Designing a nanobody against a GIY-YIG domain-containing protein

The target, a GIY-YIG domain-containing protein from Pseudomonadota (possibly one domain of it): MQKQPCVYFLSSVNKNALYIGVTSNLKKRVWLHKSNAVNGFSKRYQTHELIYFELYSTMDLAIAREKQVKKWRRQWKNELVDTHNPEWLDLYLSL

The starting nanobody binder, numbered sequentially along the chain: DVQLVESGGGSVQAGGSLRLSCAASGRTFGISRMAWFRQAPGKEREFVVAILWLTGRASYADSVKGRFTISVDNAKDTVYLQMNSLKPEDTAVYYCAAQLFGTPDPDYYNYWGLGTQVTVSS

Backbone model:
Amino acid sequence: MQKQPCVYFLSSVNKNALYIGVTSNLKKRVWLHKSNAVNGFSKRYQTHELIYFELYSTMDLAIAREKQVKKWRRQWKNELVDTHNPEWLDLYLSL
Amino acid sequence: DVQLVESGGGSVQAGGSLRLSCAASGRTFGISRMAWFRQAPGKEREFVVAILWLTGRASYADSVKGRFTISVDNAKDTVYLQMNSLKPEDTAVYYCAAQLFGTPDPDYYNYWGLGTQVTVSS
């Protein structure tokens, strides 16, 4: 089984835009964002830097978490990233 | 469902060196940070060093800075702690700990090993 439910954050290079998503295949999904193959916010604001992710055992849990986090103030999302990736480095190549 | 196993502890004279290992197994993909803590008899457990699993950035407690070096071998899912210039006050049980992405409290660690004894005699 290659499925791994995840919630992930993508950032623009200048860190002004933050995209929150959910997937079962993190590496493939982030590649699609980097290739501008995902229409909407991510393509418009060029949120291509994978700066954070969380693993879940099921898609239902990941989706519930994504909905929760999307409602957070930006400051709270930033604090979560600062805890786990304080330099806001792109984690994609480390996957 | 991450398991951590420490090894490399032992007894050494002051000024000596030891290398601790912490092998992680299970669902290691979600680890954001690995750390070493230590606890001497009658004292509270204290932070020694942490390393970001994916980037290798480390931070050290002031009491060990310059003497201890942490590293990660992602191919083996193993963290190493090289301890040089050991002092009697370094005597403690050393614990490996892992923090997952998603953990909101930076001081909270989700998984812990059973510890390995380090004894430094004068």
């Amino acid at each position: 089984m290659q499925k791994q439910p995840c919630v992930y954050f993508l950032s623009s290079v200048n860190k002004n835009a933050l995209y929150i998503g959910v997937t079962s295949n993190l590496k493939k999904r982030v590649w699609l964002h980097k290739s501008n193959a995902v229409n909407g916010f991510s393509k418009r604001y060029q949120t291509h830097e994978l700066i954070y992710f969380e693993l879940y055992s099921t898609m239902d849990l990941a989706i519930a978490r994504e909905k929760q986090v999307k409602k957070w103030r930006r400051q709270w999302k930033n604090e979560l990233v600062d805890t786990h990736n304080p330099e806001w480095l792109d984690l994609y190549l480390s996957l | 469902d991450v398991q951590l196993v420490e090894s490399g502890g032992g007894s050494v004279q002051a000024g000596g060196s030891l290398r601790l290992s912490c092998a992680a197994s299970g669902r290691t993909f979600g680890i954001s940070r690995m750390a070493w803590f230590r606890q001497a008899p009658g004292k509270e457990r204290e932070f020694v060093v942490a390393i970001l699993w994916l980037t290798g950035r480390a931070s050290y407690a002031d009491s060990v800075k310059g003497r201890f070096t942490i590293s990660v071998d992602n191919a083996k899912d193993t963290v190493y702690l090289q301890m040089n210039s050991l002092k009697p006050e370094d005597t403690a049980v050393y614990y490996c700990a892992a923090q997952l992405f998603g953990t909101p409290d930076p001081d909270y660690y989700n998984y812990w090993g059973l510890g390995t004894q380090v004894t430094v005699s004068s």

Every structure and outcome here is a computed prediction, and none comes from a laboratory measurement.

1. The binder's F101, in CDR3, rests against target Y52, F53, H84 and L91, while its P104 grazes target L80 and T83. With F to L at position 101 and P to R at position 104, would it beat the starting design at binding? Prediction: probably not; it falls far short. No reliable bound arrangement emerges. Leucine may fill the largely aromatic site less well than a ring does, but the two substitutions cannot be judged separately.

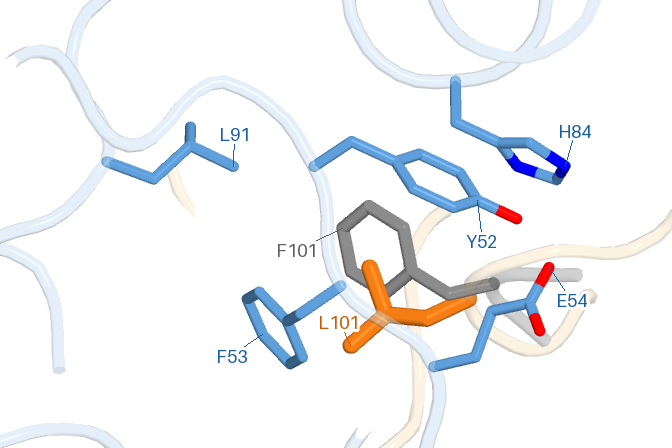
F to L at position 101, overlaid on the earlier pose near target Y52, F53, H84 and L91, with the old side chain gray, the new one orange and target residues blue. The close-ups each come from a single predicted structure, whose polar contacts are dashed; a bond that most other predictions lack is treated as absent in the text.

2. In CDR2, the binder's L52 contacts target P86. Its L54 lies against target F53, L91 and S94, with a backbone hydrogen bond to S94. Gain, loss or no change from L to M at position 52 and L to F at position 54? Prediction: a loss. M52 reaches target H84 as well as P86, F54 keeps all but the L91 contact, and binder F29 picks up target L26. The new side chains may fit less comfortably, though neither can be blamed from this design alone.

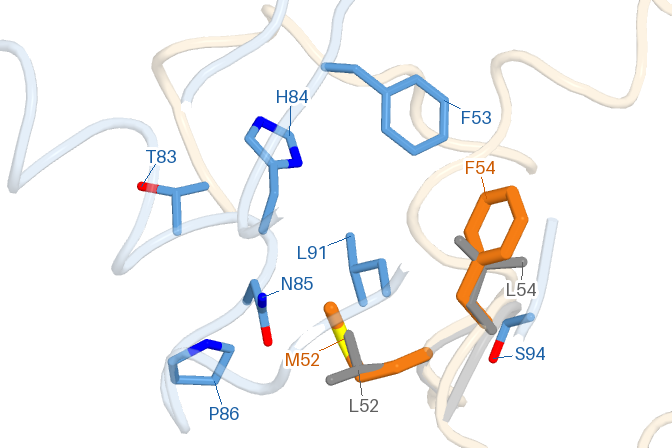
L to M at position 52 and L to F at position 54, with target F53, H84, P86, L91 and S94.

3. The binder's F29, in CDR1, sits against target F53, L55 and L95, and the backbone of its G102 hydrogen-bonds to target Y52. Imagine F to Y at position 29 and G to R at position 102. How would affinity compare? Prediction: far lower than for the starting design. The binder has no dependable placement. A long arginine may crowd a spot where the backbone approaches the target, although the tyrosine could also contribute.

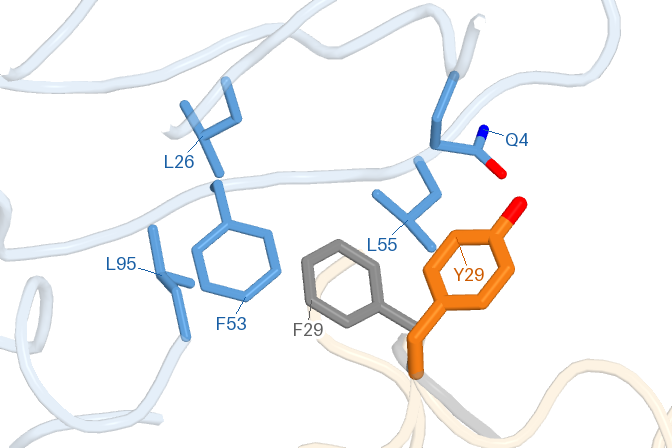
F to Y at position 29, overlaid on the earlier pose near target F53, L55 and L95.

4. The binder's L54 touches target F53, L91 and S94. Is L to F at position 54, by itself, better, worse or a tie? Prediction: a tie, so the starting design stays. The ring keeps F53 and S94 but loses L91 and the backbone hydrogen bond, while binder F29 gains target L26 and binder F101 gains target E54. These shifts may roughly cancel. The tie also points to methionine, alone or through the pairing, as the trouble in design 2.

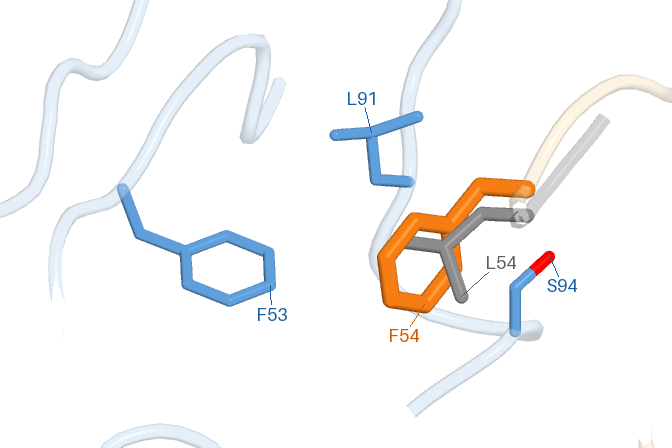
L to F at position 54, with target F53, L91 and S94.

5. The binder's F29 meets the hydrophobic target residues F53, L55 and L95. Might R in its place, F to R at position 29, be expected to bind more poorly? Prediction: no; it should bind better, and it becomes the best design so far. R29 only brushes target F53 and L55, while binder F101 gains target E54. The contacts do not readily explain the improvement, but the ring at position 29 appears dispensable.

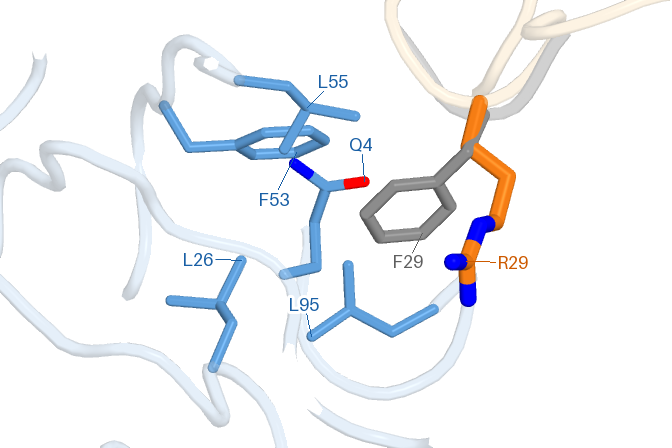
F to R at position 29, with target F53, L55 and L95.

6. The binder's Q99, in CDR3, leans on target H84. Assuming a variant with Q to K at position 99 were built, would it beat the best design so far? Prediction: probably not; it falls far short. The complex cannot be modelled with confidence. Lysine is longer and positively charged, and may be hard to accommodate among its present neighbours.

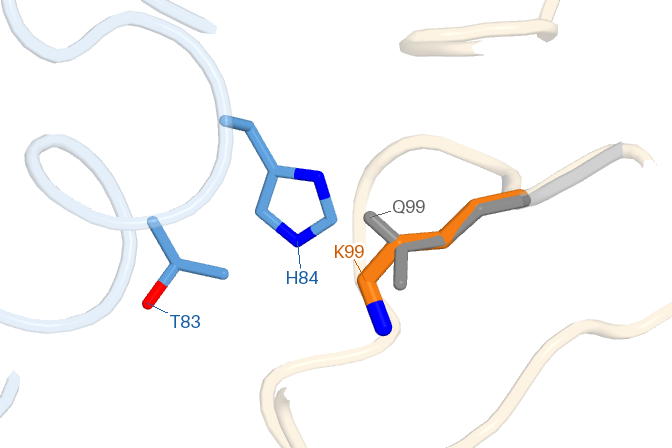
Q to K at position 99, with target T83 and H84.

7. The binder's G30, in CDR1, makes only glancing contact with target L55. Gain, loss or no change from G to I at position 30? Prediction: a large loss. No convincing binding position is found. Glycine permits backbone angles that a branched residue resists, so isoleucine may distort the loop.

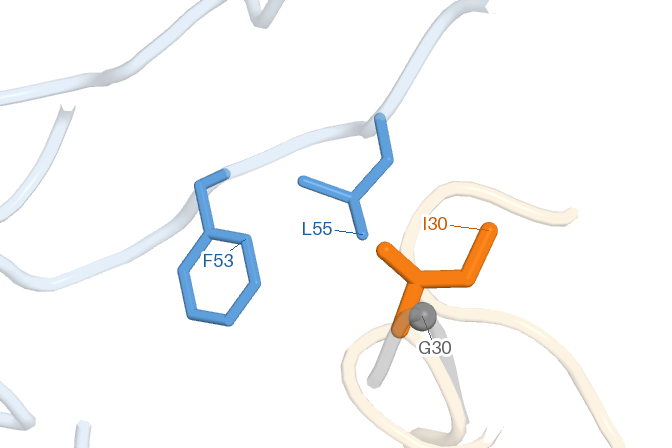
G to I at position 30, overlaid on the earlier pose near target F53 and L55.

8. The binder's R29 skims target F53 and L55, and its G30 skims L55. Imagine R to V at position 29 and G to V at position 30. How would affinity compare with the best design so far? Prediction: much lower. The binder's placement is uncertain. Valine branches next to the backbone as isoleucine does, which makes position 30 a suspect, but removing the helpful R29 may matter too.

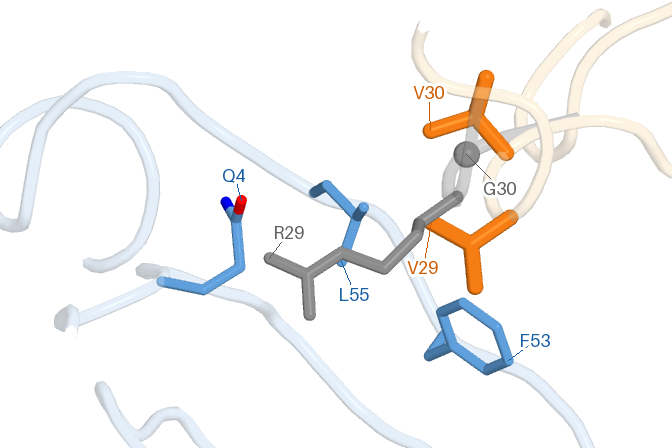
R to V at position 29 and G to V at position 30, with target Q4, F53 and L55.

9. The binder's Q99 contacts target H84, and its P104 lightly touches target L80 and T83. Better, worse or a tie for Q to K at position 99 with P to R at position 104? Prediction: far worse. No trustworthy complex results. The lysine alone fares similarly in design 6, so this says little about the arginine.

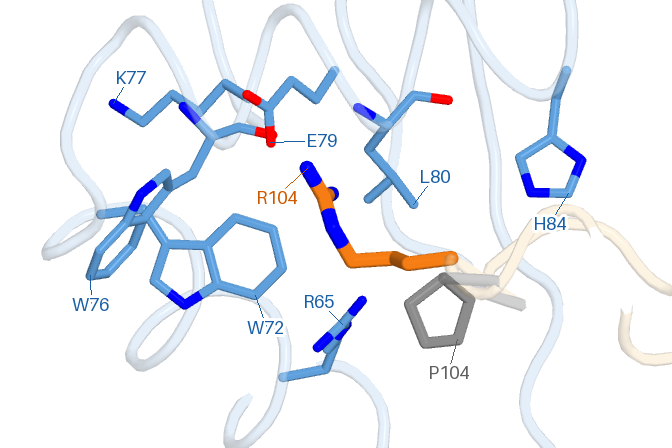
P to R at position 104, overlaid on the earlier pose near target W72, W76, E79 and L80.

10. The binder's G30 just reaches target L55. Might G to R at position 30 be expected to weaken binding? Prediction: yes, poorer binding is expected. R30 still only grazes L55. The drop is milder than with the branched residues, but every replacement tried here loses, suggesting that the loop benefits from glycine's flexibility or small size.

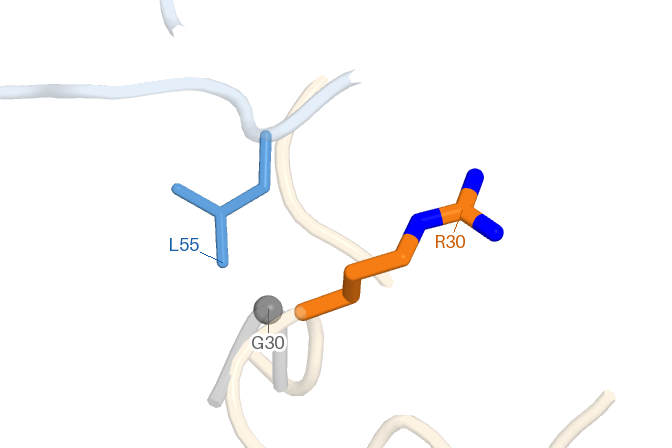
G to R at position 30, with target L55.

11. The binder's L52 rests on target P86. Would a variant with L to G at position 52 outdo the best design so far? Prediction: probably not; it falls short. G52 has no lasting contact with the target, although binder R57 gains target L89. In this setting, the lost hydrophobic contact seems to go without enough compensation.

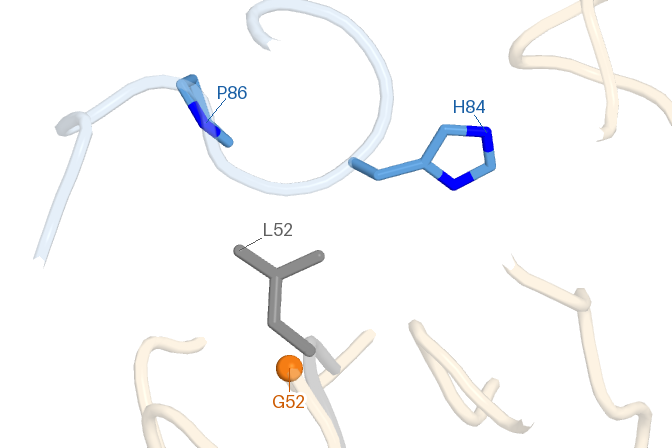
L to G at position 52, with target H84 and P86.

12. The binder's G102 hydrogen-bonds through its backbone to target Y52. Gain, loss or no change from G to A at position 102? Prediction: a large loss. A102 keeps the hydrogen bond and adds contact with target E54, so the contacts do not account for the drop. Even a methyl group may strain this part of CDR3, which would also fit the arginine result in design 3.

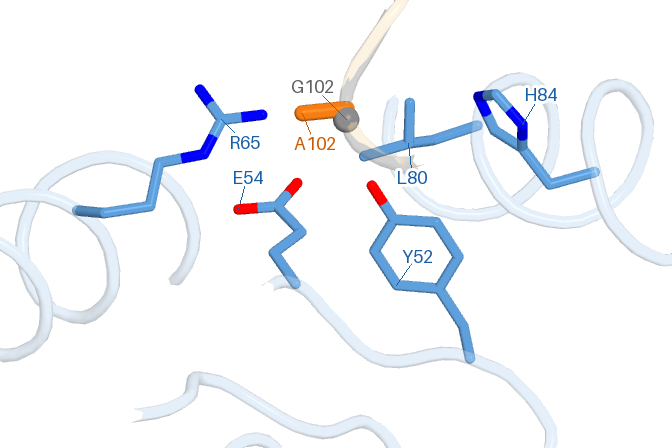
G to A at position 102, with target Y52, E54 and R65.

13. The binder's L52 touches target P86, and its Q99 touches target H84. Imagine L to G at position 52 together with Q to K at position 99. How would affinity compare? Prediction: higher, making this the best design so far, with R29, G52 and K99 carried forward. G52 makes no steady contact, while K99 lies against target T83 and H84. Binder R33 trades its hydrogen bond to the target's T83 backbone for contact with H84 and P86, and binder R57 gains target L89. Each substitution loses alone, so the benefit belongs to the pair. Removing leucine may let R33 shift and make room for lysine.

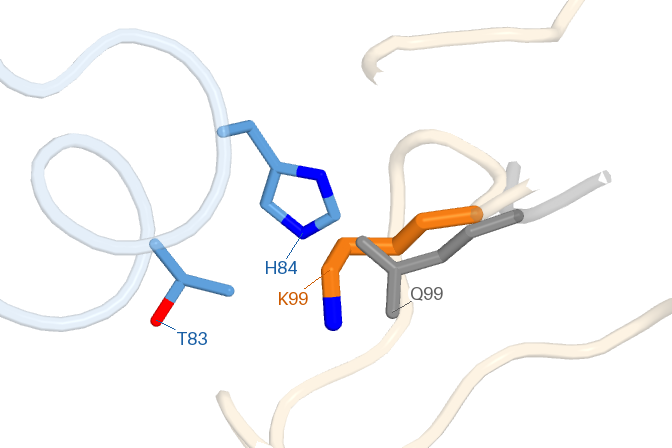
Q to K at position 99, with target T83 and H84.

14. The binder's L54 contacts target F53, L91 and S94, and its backbone hydrogen-bonds to S94. How should L to Y at position 54 be tagged: better, worse or tie? Prediction: far worse. No reliable binding geometry appears. Phenylalanine is tolerated in an earlier background, so ring size alone is an unlikely cause. The hydroxyl may be awkward with the loops as they stand.

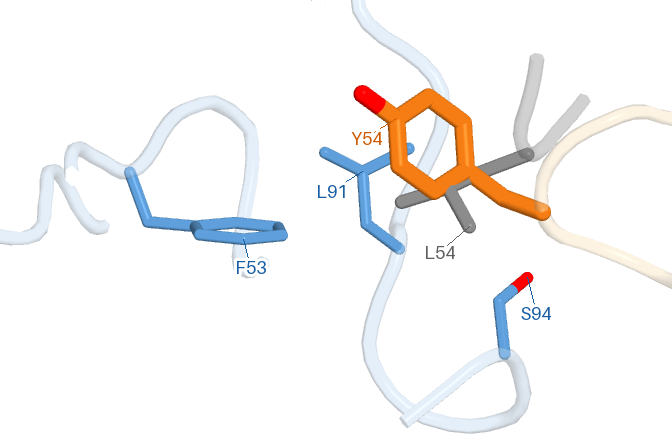
L to Y at position 54, with target F53, L91 and S94.

15. The binder's T55, in CDR2, meets target L89, and its G102 backbone bonds to target Y52. Might T to R at position 55 with G to A at position 102 be expected to bind more poorly? Prediction: yes, far more poorly. The model leaves the binder's position in doubt. Alanine at 102 is already costly alone in design 12, so the effect of R55 remains unknown.

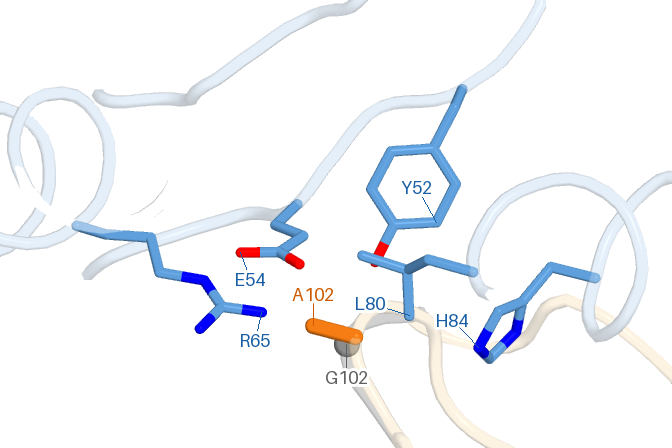
G to A at position 102, overlaid on the earlier pose near target Y52, E54 and R65.

16. The binder's L54 sits against target F53, L91 and S94, while its P104 only brushes target L80 and T83. With L to Y at position 54 and P to R at position 104, would it beat the best design so far? Prediction: most likely, yes, and both substitutions are kept. Y54 retains F53, S94 and the backbone hydrogen bond, but not L91. R104 lies along target W72, W76, E79 and L80, forms a salt bridge with E79 and makes a backbone hydrogen bond to T83. Binder G102 gains a backbone hydrogen bond to target R65, while binder F101 loses target L91. Comparison with design 14 credits arginine for the recovery, probably because it suits both tryptophan rings and an acidic partner. Whether tyrosine itself helps is unresolved.

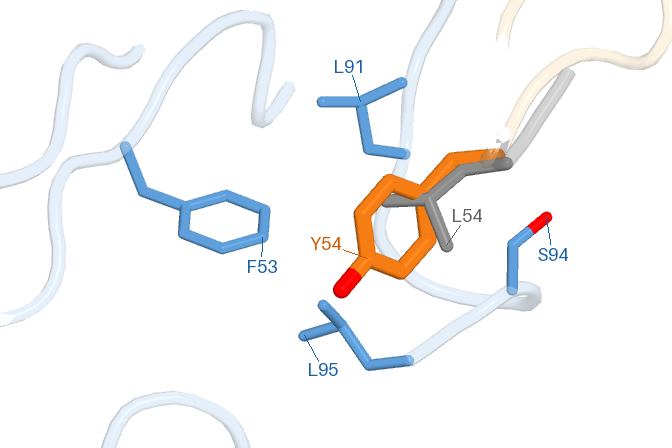
L to Y at position 54, with target F53, L91, S94 and L95.

17. The binder's Y54 contacts target F53 and S94, with a backbone hydrogen bond to S94, and its D105, in CDR3, grazes target T83. Gain, loss or no change from Y to Q at position 54 and D to L at position 105? Prediction: a large loss. No credible complex is modelled. Glutamine may cover target F53 poorly, or aspartate may support the loop's shape; the pairing leaves both possibilities open.

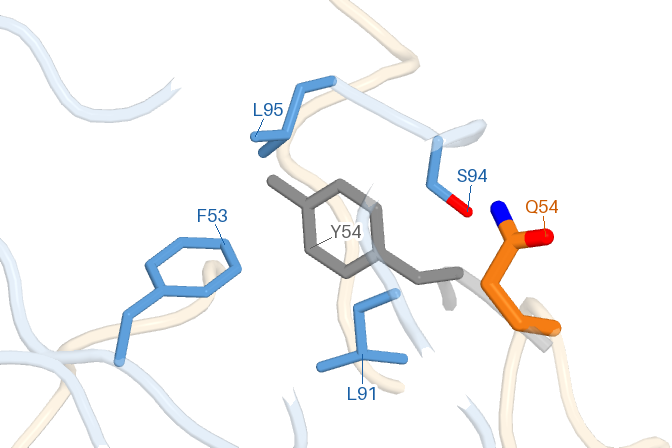
Y to Q at position 54, with target F53, L91, S94 and L95.

The best overall is design 16, which carries R29, G52, Y54, K99 and R104. It is predicted to bind far better than the starting design, with a confidently modelled interface.

Its sequence: DVQLVESGGGSVQAGGSLRLSCAASGRTRGISRMAWFRQAPGKEREFVVAIGWYTGRASYADSVKGRFTISVDNAKDTVYLQMNSLKPEDTAVYYCAAKLFGTRDPDYYNYWGLGTQVTVSS

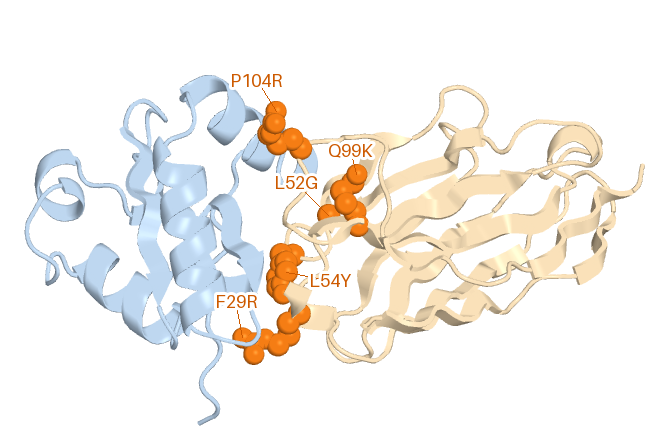
The final complex, with the target pale blue, the binder pale orange and side chains that differ from the start as orange spheres.

What does this target want from a binder? The predictions favor a CDR3 with aromatic F101 against target Y52, F53, E54 and H84, glycine at 102 for backbone hydrogen bonds to target Y52 and R65, and a long, positive R104 beside target W72, W76 and E79. Binder S32, R33, K99 and T103 gather around target H84, with polar S32 and the T103 backbone supplying hydrogen bonds. In CDR2, the modelled designs favor leucine or an aromatic ring at 54 against target F53 and S94, while T55 and R57 cover target L89 and E87. In CDR1, arginine is favored over phenylalanine at 29, despite little direct contact.

The predictions argue against replacing the binder's glycines at 30 and 102, and against separating substitutions that depend on one another. K99 is favored only with G52, and Y54 only with R104, while R104 does not rescue the designs carrying L101 or K99 without G52.